# Editing a minibinder against a DUF6950 domain-containing protein

A phenylalanine on a loop of the target sat between the third and fourth helices of the starting 78-residue minibinder. Nearby lay a patch of hydrophobic side chains bordered by arginines. The target was a DUF6950 domain-containing protein from Alphaproteobacteria, possibly one domain of the full protein.

Target sequence: MLDRRDAAQAAIDRFKDQPMVFGKNDCARMVAFVLRKRGHRPQLGKAGTYSNALGAQRALKRSGYESLADALDALGLQRIAPAAALPADIIMVPGEGSFGGALQVAVGNGRTLGYHQDLEGAEILMPIEFVAAWRT

Starting binder: DLKALNLTEKELKKMSAKELMDLLEEMAENIEKYIKSPEFFEKALEIISIFAQKDKSPEARNQALFFSFLFALHYDPN

Computed backbone of the complex, before any changes:
């Protein structure tokens, strides 16, 4: 498990300036990477939980915001005020560039590592509008 | 064995977005069985990438992100 600054730096090293490719370099994979570096691991006994969430998503035609936020909550991560985010915490922002509320990683001083539709890869951003945040 | 594991990139690129999503849903239901297989996870991530190229709607992109998150929680290729 890395401390907060080391986990945030690892995410920068892995994802910053790398082209966005769903399944390889995207906001969801970046957040999963940080969660693993912070010691958050899914347990094998929870596999049925993920299958049920998938079924519910399809049946209810839920938005990406609801699906990703539900997954983070299901991991037991505490919701926090976005203004209270520390390095390596997860921030959800609104807008089309977020593809339904894309996730970003706090890197300190009001900055995040995140994807945006007008950029080719993850960049250091200073978001001003927030949907939610989670403590890692 | 899952059908997806025997499909090449060429074969996957010929499949429809719906067929690719059906493969991903089947793979997601079988994560526990293949939890120690790097090939399983690499294939799933490849299929996500191909799916996202075929359907660029906001809904499809949200689905791609959901599956990317789901598989990446269980697999760290470094």
């Amino acid at each position: 498990m890395l401390d907060r600054r080391d986990a945030a730096q690892a995410a920068i090293d892995r994802f910053k300036d790398q082209p966005m490719v769903f399944g390889k370099n995207d906001c969801a994979r970046m957040v999963a990477f940080v969660l693993r570096k912070r010691g958050h691991r899914p347990q094998l006994g929870k596999a049925g939980t993920y299958s049920n969430a998938l079924g519910a998503q399809r049946a209810l035609k839920r938005s990406g915001y609801e699906s990703l936020a539900d997954a983070l909550d299901a991991l037991g991560l505490q919701r926090i005020a976005p203004a209270a985010a520390l390095p390596a915490d997860i921030i959800m922002v609104p807008g089309e560039g977020s593809f339904g509320g894309a996730l970003q990683v706090a890197v300190g001083n009001g900055r995040t590592l995140g994807y945006h539709q007008d950029l080719e890869g993850a960049e250091i951003l200073m978001p001003i509008e927030f949907v939610a945040a989670w403590r890692t | 064995d899952l059908k997806a594991l025997n499909l090449t990139e060429k074969e996957l690129k010929k499949m429809s977005a719906k067929e690719l999503m059906d493969l991903l849903e089947e793979m997601a239901e079988n994560i526990e069985k293949y939890i120690k297989s790097p090939e399983f996870f690499e294939k799933a991530l490849e299929i996500i990438s191909i799916f996202a190229q075929k359907d660029k709607s906001p809904e499809a992109r949200n689905q791609a992100l959901f599956f990317s998150f789901l598989f990446a929680l269980h697999y760290d290729p470094n």

All structures and binding outcomes here were computed, not measured. Each mutant was made from the current lead, the best binder up to that point, and compared with it.

1. Leu5Glu + Asn62Phe changed a binder loop residue with no steady target contact and a helix 4 residue resting on the target's Gly64. Predicted affinity was about the same, and neither edit was kept. Glu5 found no partner, while Phe62 spread across the target's Gln57, Glu66, Ser67, Leu68 and Phe99. The broader contact brought no evident benefit to the pair.

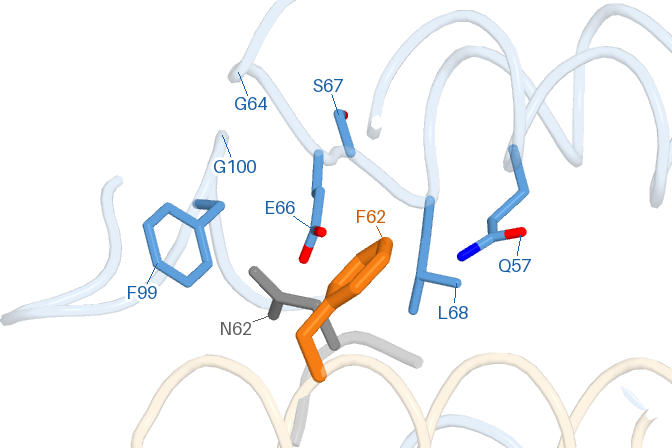
Asn62Phe near target Gln57, Gly64, Leu68 and Phe99, with the old side chain gray, the new one orange and target residues blue. Dashes in these pictures mark polar contacts in a single prediction; the discussion ignores those that don't recur across predictions.

2. Ser49Ala removed a hydroxyl from helix 3, where serine grazed the target's Val21 and Phe22. The mutant was predicted to bind better and became the current lead. Alanine only brushed Phe22, so contacts do not explain the gain, though its preference for helices may have helped.

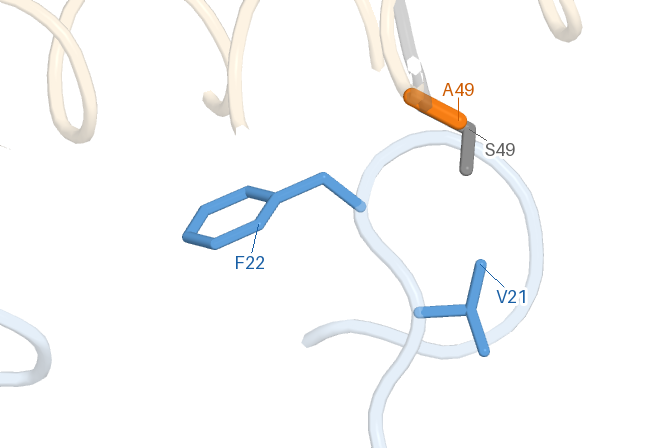
Ser49Ala beside target Val21 and Phe22.

3. Phe67Leu replaced a helix 4 ring that lay against the target's Leu54. Predicted affinity was lower. The smaller leucine scarcely reached Leu54, and backbone hydrogen bonds to the target's Arg29 and Arg36 disappeared elsewhere, suggesting that the ring had helped seat the helix.

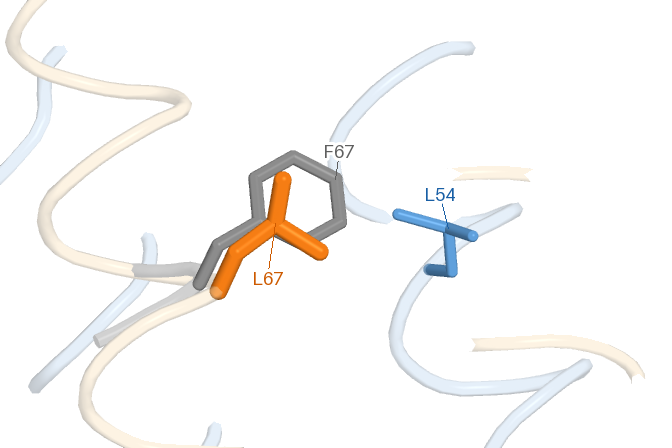
Phe67Leu beside target Leu54.

4. Ala52Val enlarged a helix 3 side chain touching the target's loop phenylalanine, Phe22. This was predicted to destabilize the complex. Valine still met the ring, but the binder's Pro77 left the target's Arg29. Valine branches close to the backbone and may have been too bulky here.

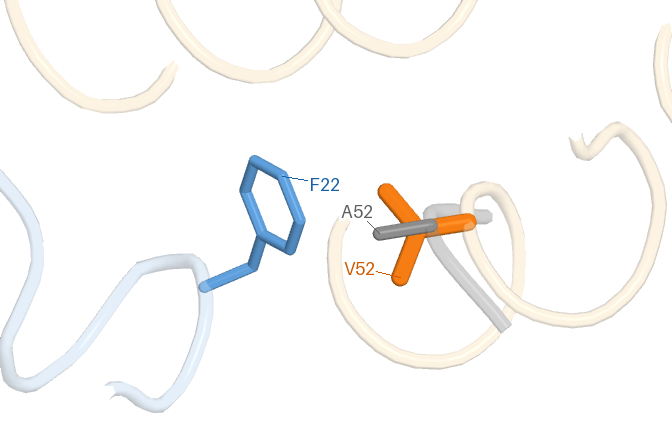
Ala52Val next to target Phe22.

5. Ala72Glu put an acid in helix 4, where alanine touched the target's Arg29 and made a backbone hydrogen bond to its Arg36. The mutant was predicted to bind far worse. Glu72 formed a salt bridge with Arg29 and met the target's Ala32, but the binder's Leu73 and Tyr75 lost their backbone hydrogen bonds to the arginines. Fitting in the longer side chain probably cost more than the charge pair returned.

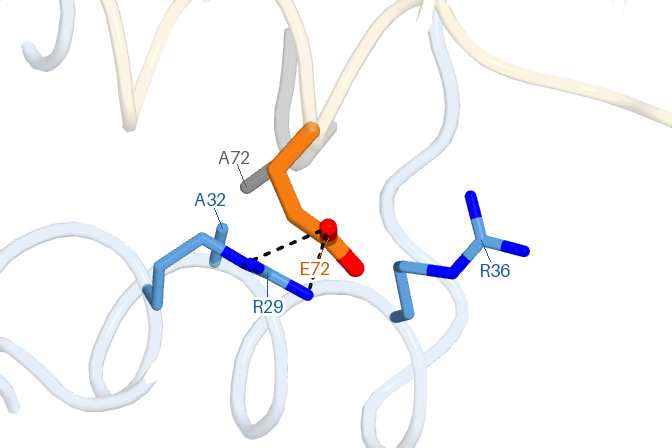
Ala72Glu among target Arg29, Ala32 and Arg36.

6. Ile31Leu reshaped a helix 2 residue that only skimmed the target's Ala47. The edit was predicted to be tolerated, with no gain, and the current lead stood. Leucine made no lasting target contact, as might be expected at the fringe of an interface.

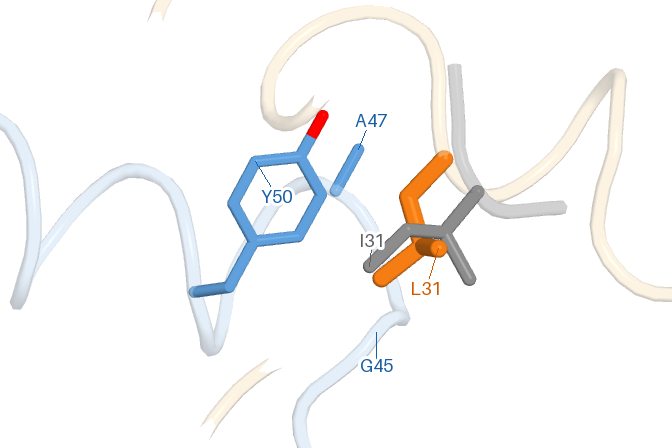
Ile31Leu near target Gly45, Ala47 and Tyr50.

7. Ala52Lys placed a long, charged side chain where the binder's alanine met the target's Phe22. Predicted affinity fell. Lysine kept that contact, but the binder's Arg61 and Leu65 both came off the ring. Together with the valine result, this suggested that a small residue here leaves room for its neighbors.

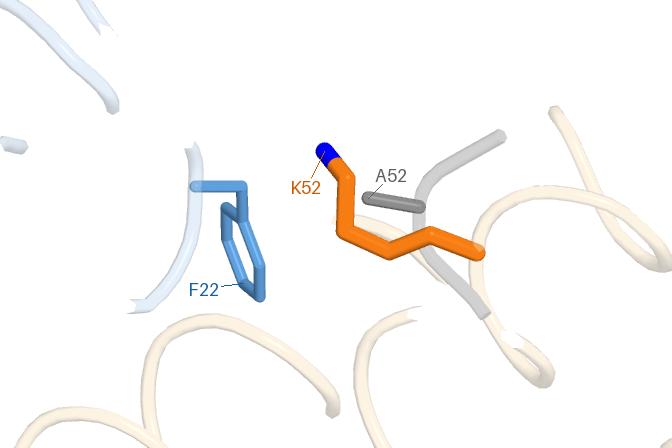
Ala52Lys next to target Phe22.

8. Arg61Gln shortened and neutralized a helix 4 residue lying against the target's Phe22 and Ser98. The mutant was predicted to bind worse. Glutamine touched the target's Phe22 and Phe99, while contacts with its Ala32 and Arg29 were lost elsewhere. Arginine's flat, positive tip may suit an aromatic neighbor better than an amide does.

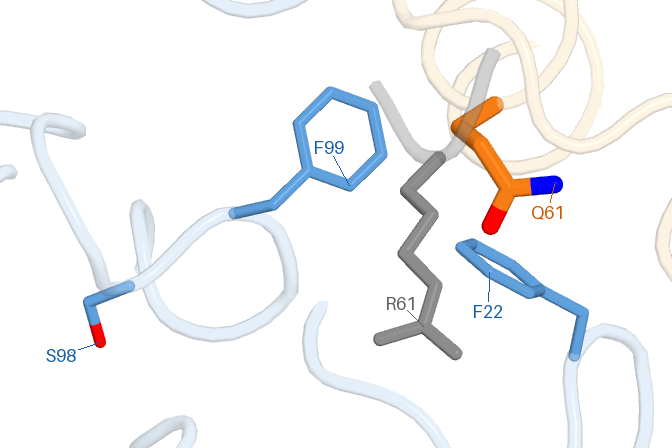
Arg61Gln with target Phe22, Ser98 and Phe99.

9. Asp76Ser removed an acid from the binder's last loop, where it formed a salt bridge with the target's Arg36. The edit was predicted to be damaging. Serine still touched Arg36 but could not pair with its charge, the likely cause. A new bridge from the binder's Glu29 to the target's Arg58 apparently did not compensate.

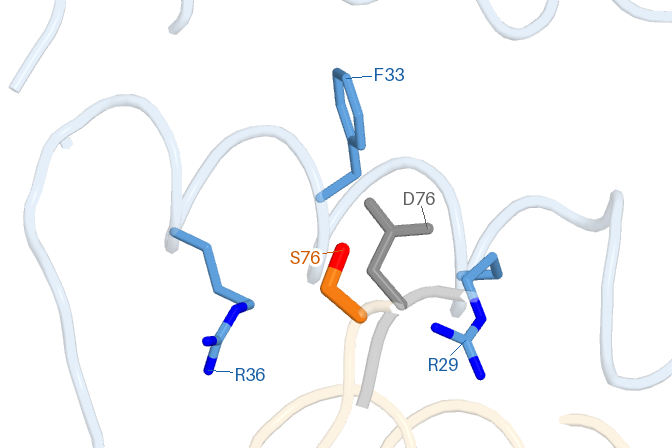
Asp76Ser near target Arg29, Phe33 and Arg36.

10. Glu25Val + Asn62Gln replaced a helix 2 glutamate salt-bridged to the target's Arg58 and lengthened the helix 4 amide on the target's Gly64. Predicted affinity was higher, and both edits were carried forward. Val25 settled against the target's Leu60, while Gln62 hydrogen-bonded to the Gly64 backbone and reached the neighboring Tyr65. Elsewhere, the binder gained hydrogen bonds to the target's Thr49 and Ala59 and gave up packing on its Leu54. Valine's hydrophobicity, glutamine's reach or both may have helped, as neither edit was tried alone.

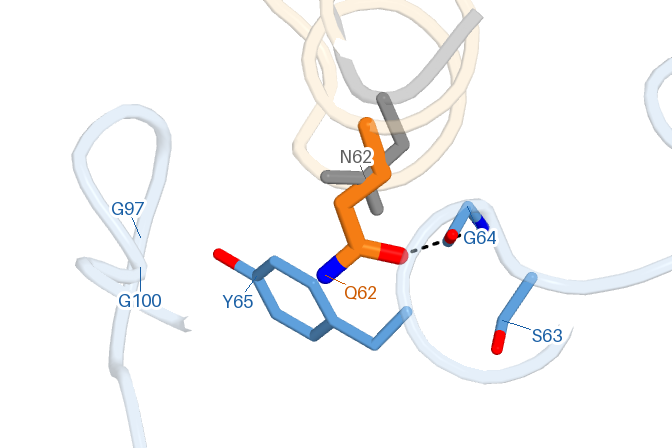
Asn62Gln beside target Ser63, Gly64 and Tyr65.

11. His74Leu changed the end of helix 4, where histidine leaned on the target's Leu44. It was predicted to destabilize the complex severely. Leucine met the target's Pro42 instead, and the recently gained bonds to its Thr49 and Ala59 vanished, as did the binder's Val25 contact. The flat, polar ring may have supported a binder orientation that leucine could not.

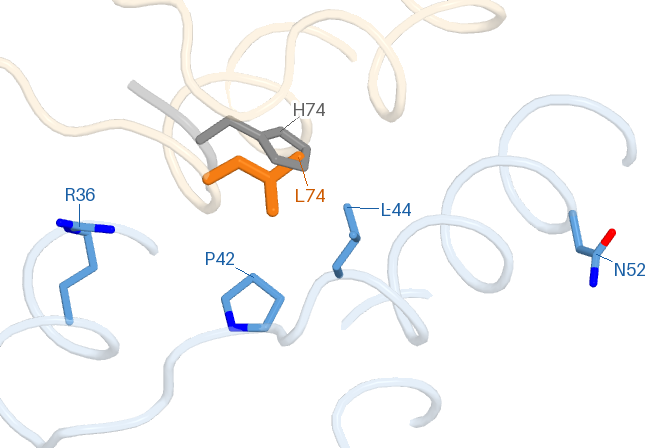
His74Leu with target Arg36, Pro42, Leu44 and Asn52.

12. Tyr75Gln swapped a binder loop residue whose backbone hydrogen-bonded to the target's Arg29. Predicted affinity was much lower. Glutamine bonded to Arg29 and, through its backbone, to the target's Arg36, but more distant contacts with its Thr49, Ala59 and Tyr65 were lost. The local bonds do not explain the drop; perhaps tyrosine had steadied the binder's own structure.

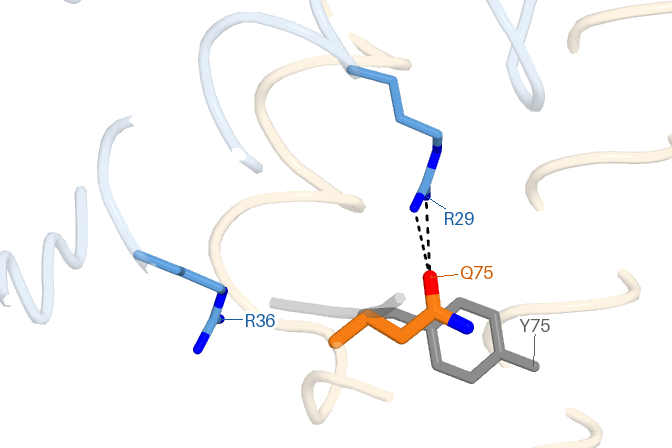
Tyr75Gln near target Arg29 and Arg36.

13. Pro58Ser + Gln63Phe altered helix 4, where proline had no steady partner and glutamine hydrogen-bonded to the backbone of the target's Ala59. The pair was predicted to be highly damaging. Ser58 grazed the target's Ser98, and Phe63 lay against its Gln57 and Arg58, while the binder's Phe66 and Phe67 lost contacts. The bulky ring may have shifted the helix, but the proline edit could also have been responsible.

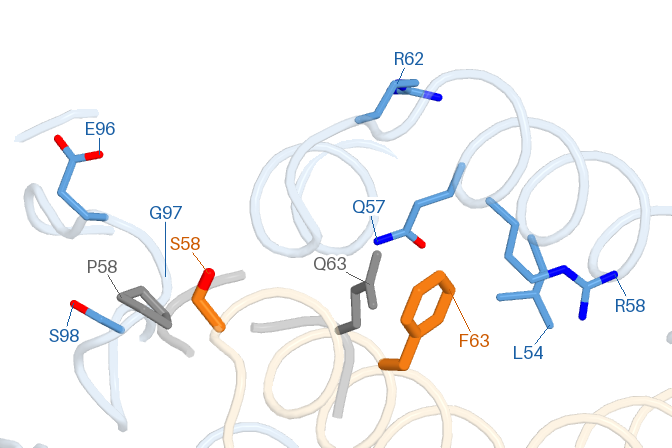
Pro58Ser + Gln63Phe with target Leu54, Gln57, Arg58 and Ser98.

14. Leu65Ser put a small polar residue in helix 4, where leucine nestled among the target's Phe22, Asp26, Cys27 and Ala28. The mutant was predicted to bind much worse. Serine made only glancing contacts, including with Phe22 and Ala28, and probably left a hydrophobic gap in the middle of the interface.

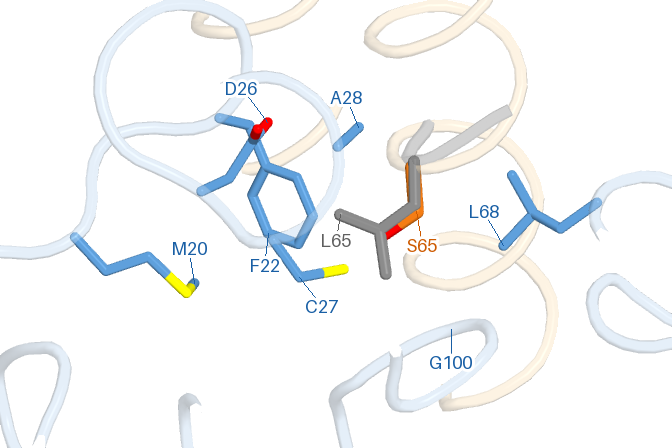
Leu65Ser among target Phe22, Asp26, Cys27 and Ala28.

15. Leu45Phe added a ring to helix 3, where leucine touched only the target's Gly23 in the current lead. The edit was predicted to be advantageous and was kept. Phenylalanine reached both Gly23 and the target's Arg29, and the binder's Ile35, Ile48 and Leu73 gained packing. These contacts seem to have outweighed the loss of hydrogen bonds to the target's Thr49 and Ala59.

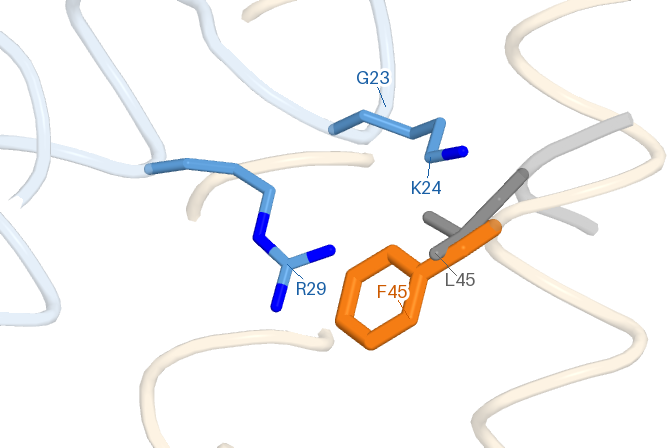
Leu45Phe beside target Gly23, Lys24 and Arg29.

16. Phe45Thr exchanged that ring, lying on the target's Gly23 and Arg29, for a small hydroxyl-bearing side chain. Predicted affinity hardly changed, so phenylalanine stayed. Threonine touched the target's Gly23 and Lys24 and hydrogen-bonded to Arg29, suggesting that a polar bond could serve about as well as packing against this arginine.

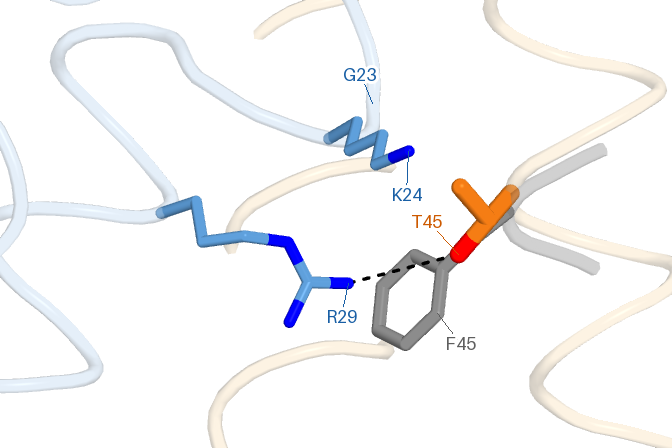
Phe45Thr beside target Gly23, Lys24 and Arg29.

17. Asp76Lys reversed the charge of the binder's loop aspartate, by then salt-bridged to the target's Arg14 and Arg29. The mutant was predicted to bind worse. Lysine lost those bridges and only brushed the target's Arg36. Like the serine result, this pointed to a preference for negative charge among these arginines.

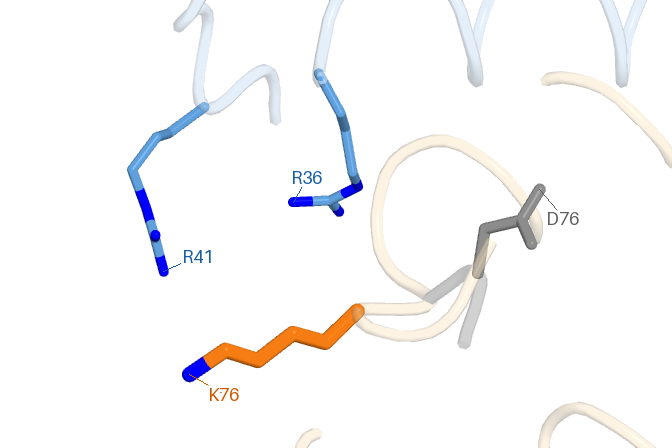
Asp76Lys near target Arg36 and Arg41, with the old binder laid onto the new pose.

The best design was mutant 15, carrying Glu25Val + Leu45Phe + Ser49Ala + Asn62Gln. It was predicted to bind far better than the starting binder, and its interface was modelled with confidence.

Final binder: DLKALNLTEKELKKMSAKELMDLLVEMAENIEKYIKSPEFFEKAFEIIAIFAQKDKSPEARQQALFFSFLFALHYDPN

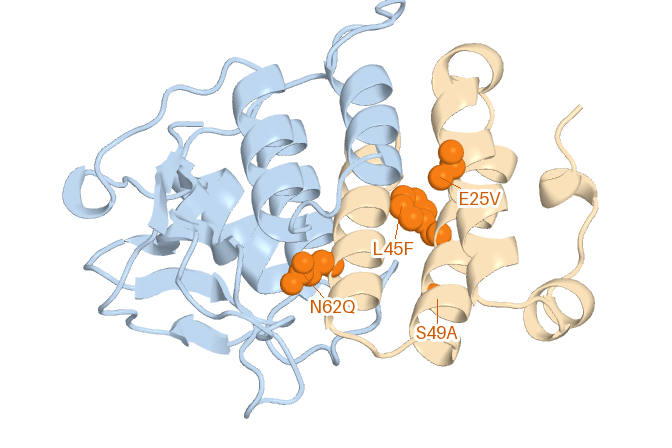
The final complex, with the target pale blue, the binder pale orange and the side chains changed from the start as orange spheres.

The predictions favored an interface built on the binder's helix 4. Leu65 supplied hydrophobic bulk beside the target's Phe22, with arginine preferred to glutamine at binder position 61. The binder's Phe69 and Leu73 covered the hydrophobic patch and its Ser68 hydrogen-bonded to the target's Asp26, though none of these three was edited. Around that core, the favored binder residues were alanine at 49, an acid at 76, phenylalanine or threonine at 45 to engage the target's Arg29, and glutamine at 62 together with valine at 25.

The predictions argued against enlarging the binder's Ala52 or Ala72, giving up its rings at 67, 74 and 75, or combining Pro58Ser + Gln63Phe. They also warned against adding a salt bridge or hydrogen bond at the expense of the surrounding fit.